Mutations of a helical minibinder against a putative glycoside hydrolase protein

The starting design was an 82-residue minibinder that laid its second and third helices across a mostly helical surface of its target, a putative glycoside hydrolase protein.

Target sequence, which may be one domain of the protein: MSIDIEKLKTLCKAVISTNDQYLEDELNPQKHQAYLDAEDALTEVLIPGVVLALIADNERLQKSRIPAGLYRELLALRELRDQTKKYVDSYLLDEVESAELCVSEDQHLCAAELSECLMDAFEAHWDSAMSSAAPNAPEAQ

Starting binder sequence: MEEEEVKKVEEVLRKSIEDPNVNLLELGEYVVKYMVKLYVYYMEAPTEEDAEEMKKKIYEYLPRMMKLYVKVIKKKKEREKQ

Computed backbone of the complex, before any changes:
């Protein structure tokens, strides 16, 4: 079933607009009729079969987000990892002295070791997030 | 929604500046966990326009959070020298 989305949008906007104008002047028979005509035109197009087709398309697009999300994941993983490492290194190595830091009661790290620990945590959190957030990973394109 | 979460993370970081007992590794892992969450928001964006907007926000938020984290580190280090 081929749905003319632009026509449907136009008809919906006409119903909304004519209804708003009718409600501002409820005793005006021309405004009332304009609303009824717009409603009739929409109802001729927006039948249950058309609504079901739009719902099916929406469900299909929701499912296909995983292929688009996979593409963004591949590009974003490389770019974000490069940028995240760049920011962590730049802020830790350039702004914090290389001497050891007391990061916790029992642990001392230099800035480079702290950067590595944070990047390891990034990887671990990423793996966890991908296991729970994207259960329908794309199979093939 | 991600703006509210960024404000919460930044508030934690600001409060940590004044905490002499802060665990820098735990705080850093908290920040990194949120960075990953921003990335998930980017992946789940419904349109390419929304994804590009989220990517711009990520490039704004990452350096802001790292600046605050470094400030926590420097303050803790100053206390230890005294």
């Amino acid at each position: 079933m081929s749905i003319d989305i632009e026509k449907l949008k136009t008809l919906c906007k006409a119903v909304i607009s004519t209804n708003d104008q009718y409600l501002e002047d409820e005793l005006n028979p021309q405004k009332h009729q304009a609303y009824l005509d717009a409603e009739d035109a929409l109802t001729e197009v927006l039948i249950p079969g058309v609504v079901l087709a739009l719902i099916a398309d929406n469900e299909r697009l929701q499912k296909s987000r995983i292929p688009a999300g996979l593409y963004r994941e591949l590009l974003a993983l490389r770019e974000l990892r490069d940028q995240t490492k760049k920011y962590v290194d730049s802020y830790l190595l350039d702004e914090v002295e290389s001497a050891e830091l007391c990061v916790s009661e029992d642990q001392h790290l230099c800035a480079a070791e702290l950067s590595e620990c944070l990047m390891d945590a990034f990887e671990a959190h990423w793996d966890s997030a991908m296991s729970s957030a994207a259960p329908n990973a794309p199979e093939a394109q | 929604m991600e703006e509210e979460e960024v404000k919460k993370v930044e508030e934690v970081l600001r409060k940590s500046i004044e905490d002499p007992n802060v665990n820098l590794l735990e705080l850093g892992e908290y920040v990194v966990k949120y960075m990953v969450k921003l990335y998930v928001y980017y992946m789940e964006a419904p349109t390419e326009e929304d994804a590009e907007e989220m990517k711009k926000k990520i490039y704004e938020y990452l350096p802001r959070m790292m600046k605050l984290y470094v400030k926590v580190i420097k303050k803790k280090k100053e206390r230890e020298k005294q």

All structures and outcomes were computed by prediction, and none was confirmed in an experiment.

On binder helix 2, V32, V36 and Y39 covered a target patch that included L80, F122 and W126. On helix 3, L62, P63, M66 and V70 lay along target Y87 and Y91, while K74, K77 and K81 formed salt bridges with target E95 or E97. Each step mutated the running best, initially this design, and was compared with it. All mutations were in the binder.

1. Y39->F left predicted binding about the same. The tyrosine, on helix 2, had touched target A76, L77, L80 and W126 and donated a hydrogen bond to the L77 backbone. Phenylalanine, lacking the hydroxyl, settled among target L80, R81, T84, F122 and W126. This new packing may have offset the missing bond. The starting design remained the running best.

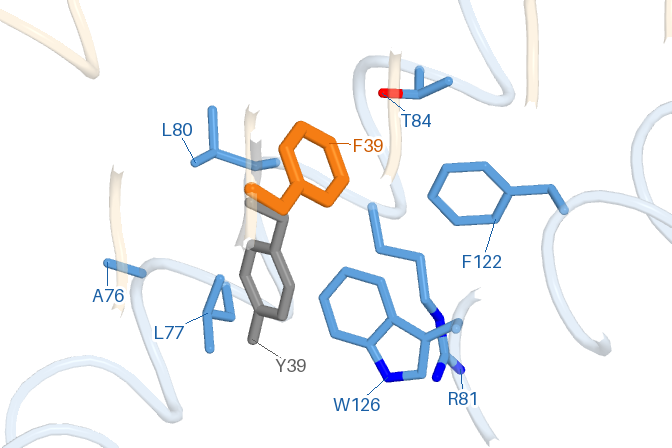
Y39->F is shown near target L77, L80, F122 and W126, with the old side chain gray, the new one orange and target residues blue. In every panel, a dashed line is a polar contact in that particular model; only those that persist from model to model count as bonds in the text.

2. K77->F was predicted to diminish binding and was not kept. Near the end of helix 3, the lysine had rested against target E97 and L101, forming a salt bridge with E97. Phenylalanine retained both neighbors and reached target A99, but could not pair with the charge. An aromatic ring seemed a poor match for this acidic edge of the site.

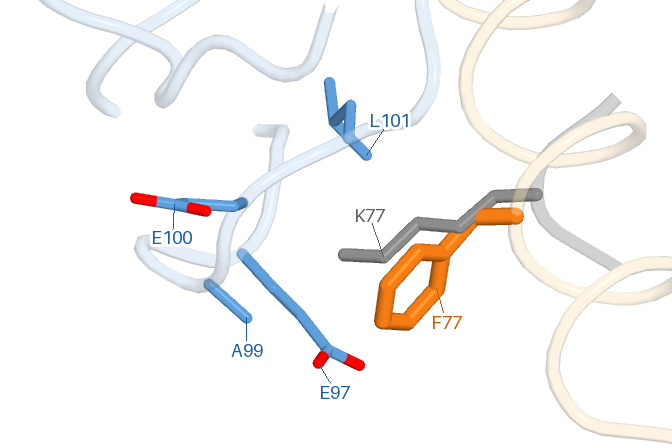
K77->F is shown with target E97, A99, E100 and L101.

3. Y39->E with P63->K gave a predicted gain. The glutamate kept contact with target L80 and formed hydrogen bonds with T84 and W126, whose hydroxyl and indole NH can both donate to a carboxylate. On helix 3, the lysine only grazed target Y87 and Y91, where the proline had packed, although removing a proline may have steadied the helix. Binder M35 gained contact with target V88 and F122, while binder K55 and Y59 lost their polar links to target E79. This step alone could not divide the credit, and both mutations entered the running best.

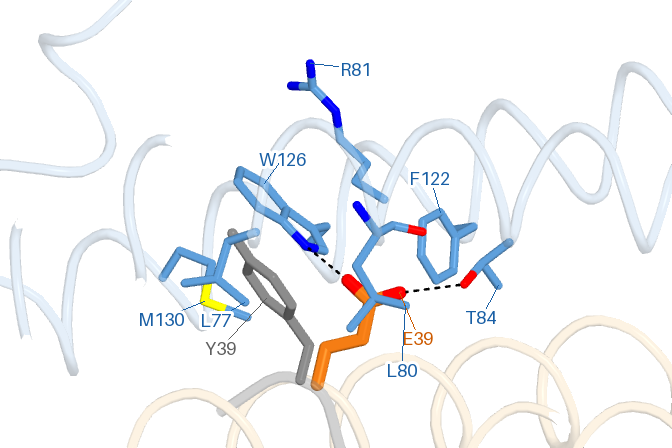
Y39->E is shown among target L80, T84, F122 and W126.

4. L62->F with Y69->Q brought a large predicted loss and was dropped. On helix 3, L62 had contacted target T84 and Y87, and Y69 had covered target L92 and L118. The variant could not be placed reliably, so its contacts were unknown. Crowding by the phenylalanine or the loss of a ring against two leucines could have been responsible.

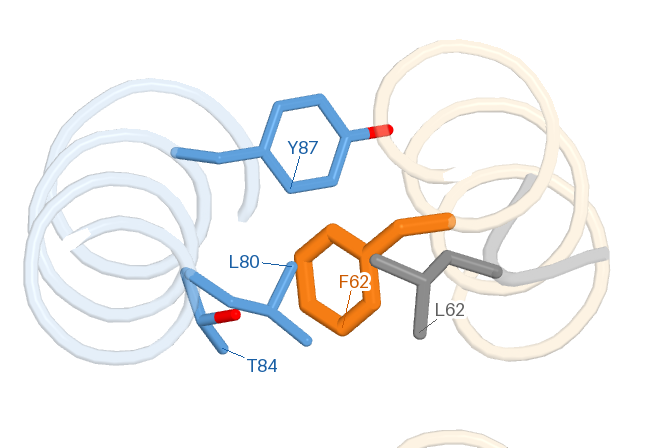
L62->F is shown beside target L80, T84 and Y87.

5. Predicted affinity fell with the reversion E39->Y. Tyrosine lay against target L80, T84, F122 and W126 and hydrogen-bonded to T84, but lacked the glutamate's bond to W126. Binder M35 and M66 also lost contact with target F122 and Y87, respectively, suggesting that the ring disturbed nearby packing. Because binder K63 stayed in place, this step isolated an advantage of glutamate over tyrosine, and E39 was retained.

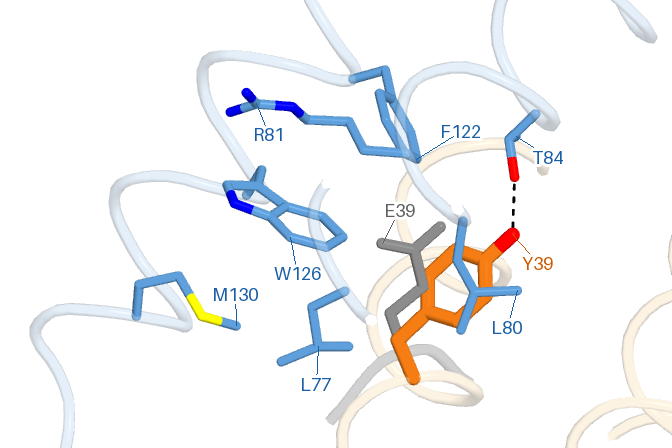
E39->Y is shown with target L80, T84, F122 and W126.

6. E39->G with K77->E was predicted to be harmless, though no improvement. Glycine gave up the hydrogen bonds to target T84 and W126 and scarcely reached the surface. The new glutamate lost the salt bridge to target E97 but hydrogen-bonded to target S98, and binder E29 gained a bond to target H125. These additions may have compensated. Neither original side chain was indispensable in this combination, but the running best kept both.

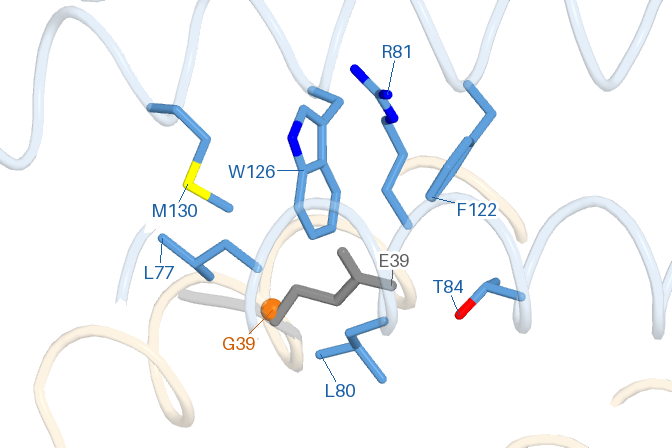
E39->G is shown near target L77, L80, W126 and M130.

7. L62->V was predicted to boost binding. Valine touched the same target residues as leucine, T84 and Y87, while binder K63 came to rest on Y87 and binder K67 left target Y91. The shorter hydrophobic side chain may have let helix 3 seat more comfortably, although the contacts changed too little to establish this. V62 joined E39 and K63 in the running best.

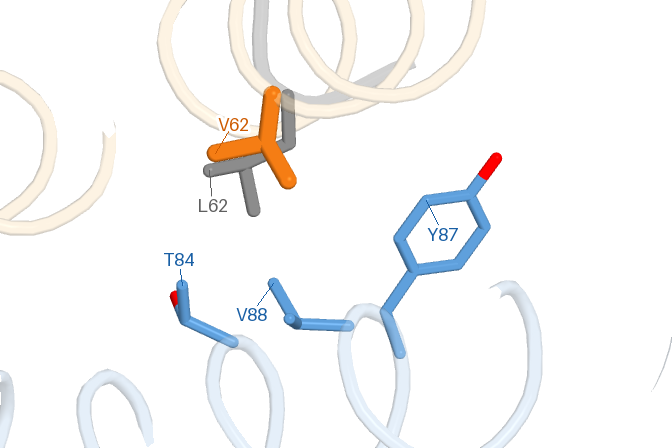
L62->V is shown against target T84, Y87 and V88.

8. E39->A with M66->L was predicted to destabilize the complex, and neither was kept. Alanine touched only target W126 and could form neither of the glutamate's hydrogen bonds. In the middle of helix 3, methionine had spanned target Y87, V88, Y91 and L92, whereas the shorter, branched leucine missed L92. Either change may have outweighed the gains elsewhere, which included a restored salt bridge from binder K55 to target E79.

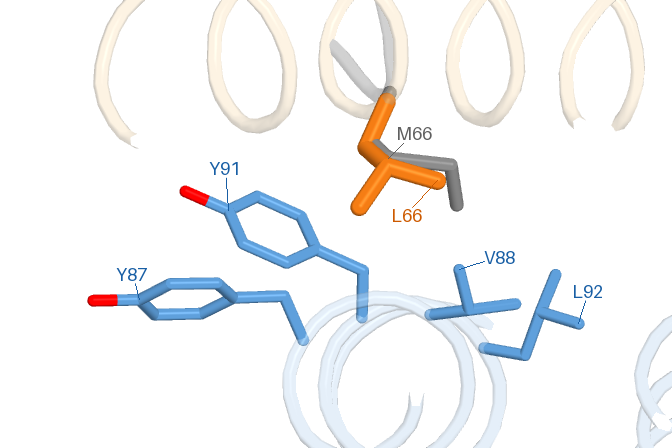
M66->L is shown with target Y87, V88, Y91 and L92.

9. V22->W with K63->W was predicted to be very harmful and was discarded. V22, in the loop before helix 2, had only brushed target V103, and K63 had leaned on target Y87. No dependable binding geometry emerged for the variant. One or both sites may have lacked room for a rigid indole ring.

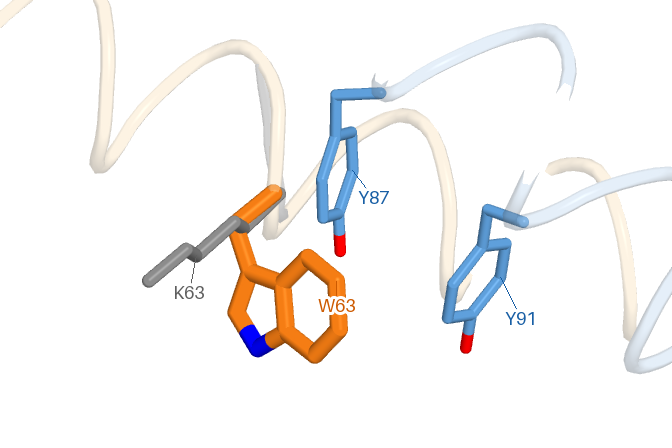
K63->W is overlaid on the earlier design's pose beside target Y87 and Y91.

10. With E48->K and K74->L, predicted affinity fell sharply, and the running best stood. Early in helix 3, E48 had been in marginal contact with target R72, and farther along K74 had paired with target E95. The variant's placement was uncertain. Leucine could not have preserved the salt bridge, and a lysine near R72 might have been repelled, but the two effects were not separated.

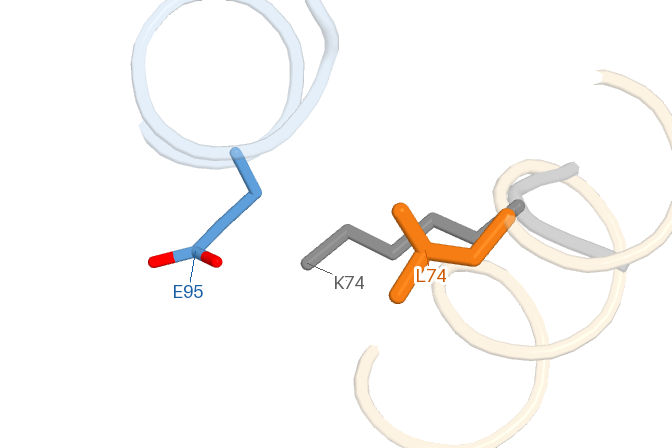
K74->L is overlaid on the earlier design's pose near target E95.

11. E29->R with M66->H produced a large predicted loss and was rejected. E29, on helix 2, had touched target A121, and M66 had filled the patch between target Y87 and L92. The binder shifted, bringing the arginine to target L92 and the histidine to target M119, and binder E39 lost its bond to target W126. A polar ring may have suited the methionine's hydrophobic site poorly, though the charge reversal could also have driven the move.

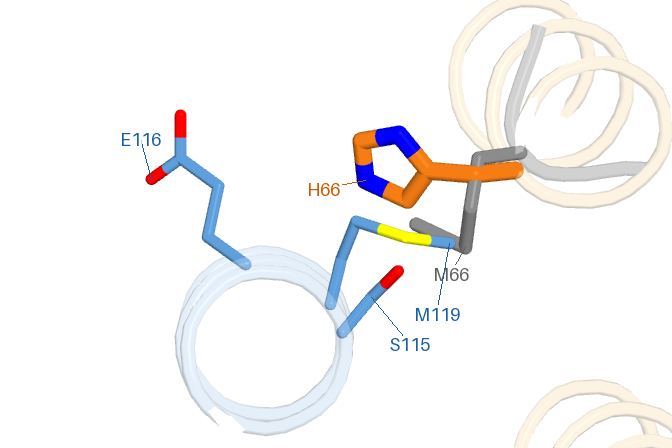
M66->H is shown near target S115, E116 and M119, with the old binder overlaid on the new pose.

12. E39->K with V70->R was predicted to destabilize the complex severely and was not retained. E39 had bonded to target T84 and W126, and V70, on helix 3, had nestled among target Y91, E95 and V96. No trustworthy arrangement was found for the variant. Lysine cannot accept a hydrogen bond from an indole and may have been repelled by target R81, while arginine may have been too long for the valine's place.

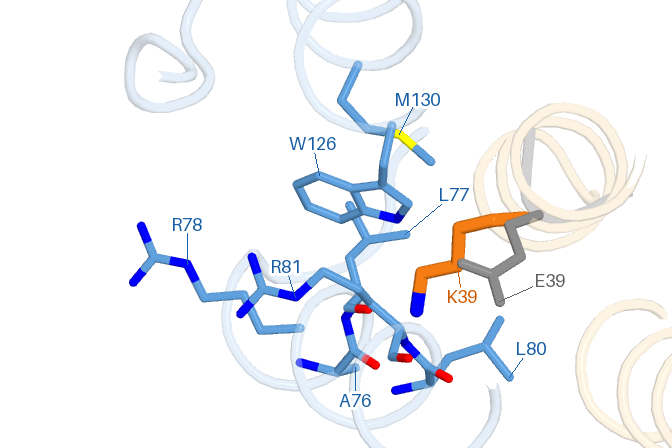
E39->K is overlaid on the earlier design's pose among target L77, L80, R81 and W126.

13. V22->H with E80->N was predicted to diminish binding and was set aside. In the loop, histidine skimmed target V103 much as valine had. At the end of helix 3, E80 had touched target C102 and bonded to its backbone, while the shorter asparagine hardly reached it. Binder K76 gained bonds to the backbone of target C102 and V103, but binder E39 lost its bond to target W126. The contacts pointed more toward position 80, without isolating it.

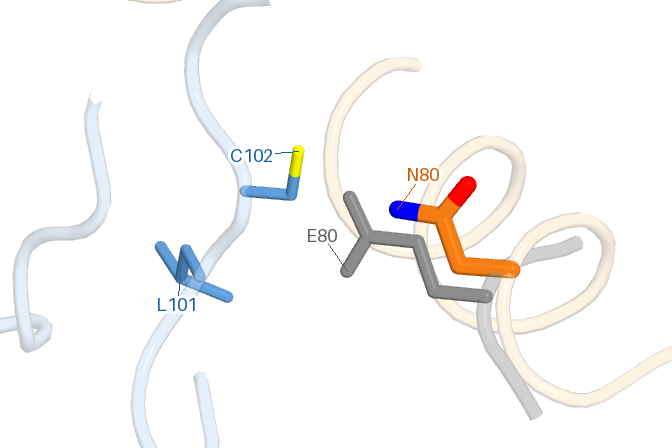
E80->N is shown beside target L101 and C102.

14. A large predicted loss followed E39->N with V62->M, leaving the running best unchanged. Asparagine stayed against target L80 and W126 but lacked the hydrogen bonds to T84 and W126. Methionine touched target T84 and Y87, as valine had. The missing bonds and added length may both have mattered, but the contacts did not explain the size of the loss, since glycine had also lacked those bonds in step 6.

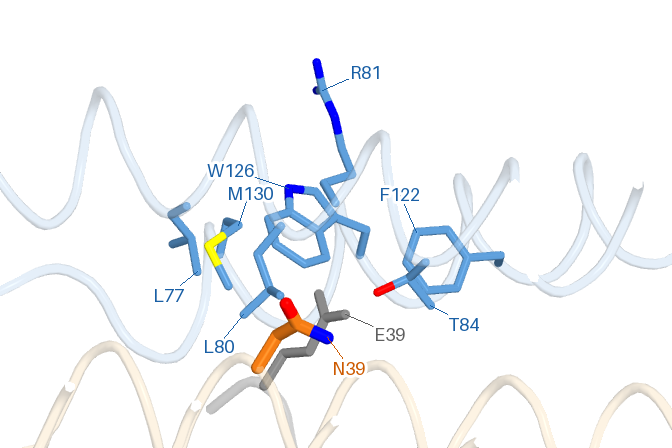
E39->N is shown among target L80, T84, F122 and W126.

15. V22->N with L24->G was predicted to diminish binding greatly and was dropped. V22 had made little contact, but L24, at the start of helix 2, had lain against the target strand at V103 and shared a backbone hydrogen bond with it. The variant had no well-defined position on the target. Glycine retains the backbone groups for that bond, so lost side-chain packing or added flexibility seemed plausible causes, with a role for the asparagine not excluded.

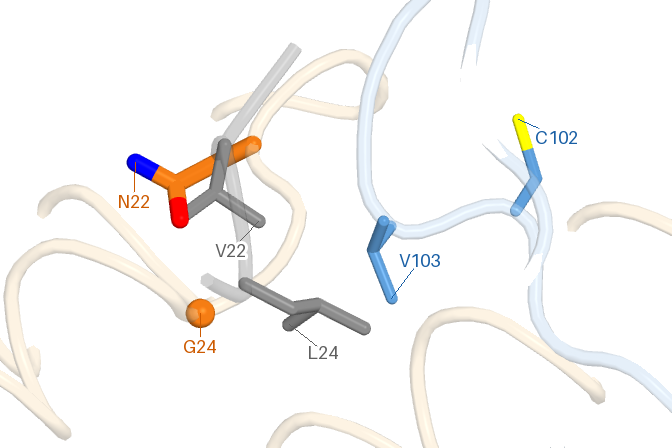
L24->G and V22->N are overlaid on the earlier design's pose near target C102 and V103.

16. K77->W made predicted affinity fall steeply, and the lysine was kept. Its salt bridge to target E97 was unavailable to tryptophan, and the variant could not be positioned with confidence. Phenylalanine had also been unfavorable here, whereas glutamate had been tolerated alongside E39->G. The pattern suggested that aromatic bulk mattered more than the loss of positive charge alone.

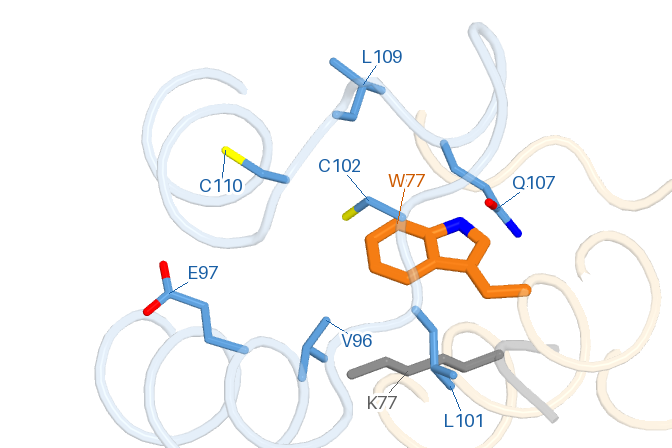
K77->W is shown with target V96, E97, L101 and C102.

17. Y42->W with I73->F was predicted to be strongly harmful, and neither was carried forward. Y42, on helix 2, had covered target L77 and L80, while I73, on helix 3, had fitted against target V96 and L101. The modelled complex was too uncertain to supply new contacts. Both replacements were hydrophobic but larger, so one or both may have overfilled their sites.

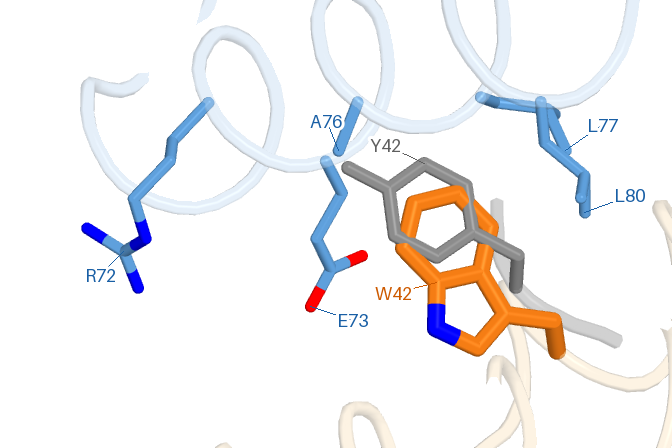
Y42->W is shown near target R72, A76, L77 and L80.

18. E39->P gave a predicted loss and was not adopted. Proline touched target W126 but gave up the L80 contact and both hydrogen bonds. Nearby, binder Y42 and M43 parted from target L77 and A133, respectively. Because proline lacks a backbone NH, distortion of helix 2 may have added to the cost of removing the glutamate.

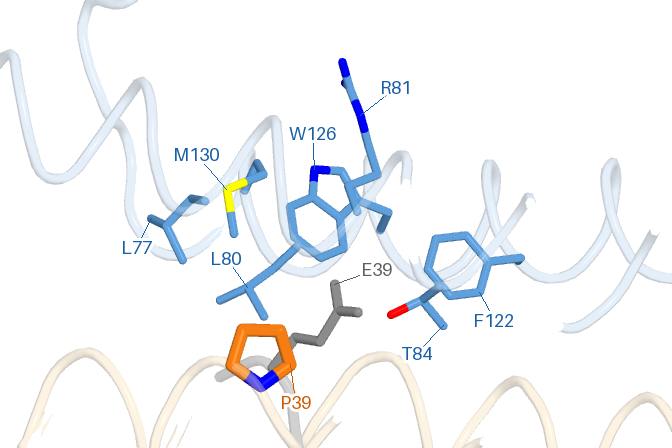
E39->P is shown among target L77, L80, T84 and W126.

The best design overall came from step 7 and carried Y39->E, L62->V and P63->K. It showed a large predicted gain over the start, and its interface was modelled with confidence.

Final binder sequence: MEEEEVKKVEEVLRKSIEDPNVNLLELGEYVVKYMVKLEVYYMEAPTEEDAEEMKKKIYEYVKRMMKLYVKVIKKKKEREKQ

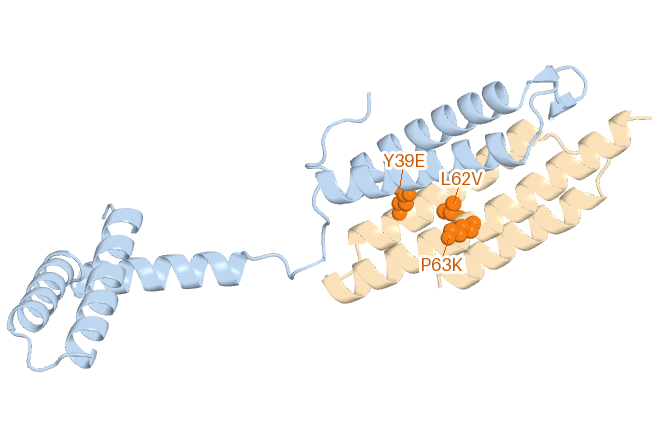
The whole final complex is shown with the target pale blue, the binder pale orange and the side chains that differ from the start as orange spheres.

Against this target, the predictions favored two helices presenting a mostly hydrophobic face. On helix 2, V32, M35 and V36 gathered around target F122, with Y42 and M43 against target L77. On helix 3, M66, Y69, V70 and I73 covered the target from Y87 to L101. Two preferences were supported by single mutations: compact valine over leucine at binder position 62, facing target T84 and Y87, and glutamate over tyrosine or proline at 39, bonding to target T84 and W126. Glycine at 39 was tolerated in one pairing, and lysine at 63 was carried along without a step of its own.

At the edges, the favored binder kept L24 against target V103, K74 and K77 opposite target E95 and E97, and E80 at the backbone of target C102. The predictions argued most directly against aromatic residues at binder position 77. With less certainty, because the mutations came in pairs, they also disfavored larger side chains at 42, 62, 63, 70 and 73, lysine at 39, and replacement of L24, M66, Y69, K74 or E80.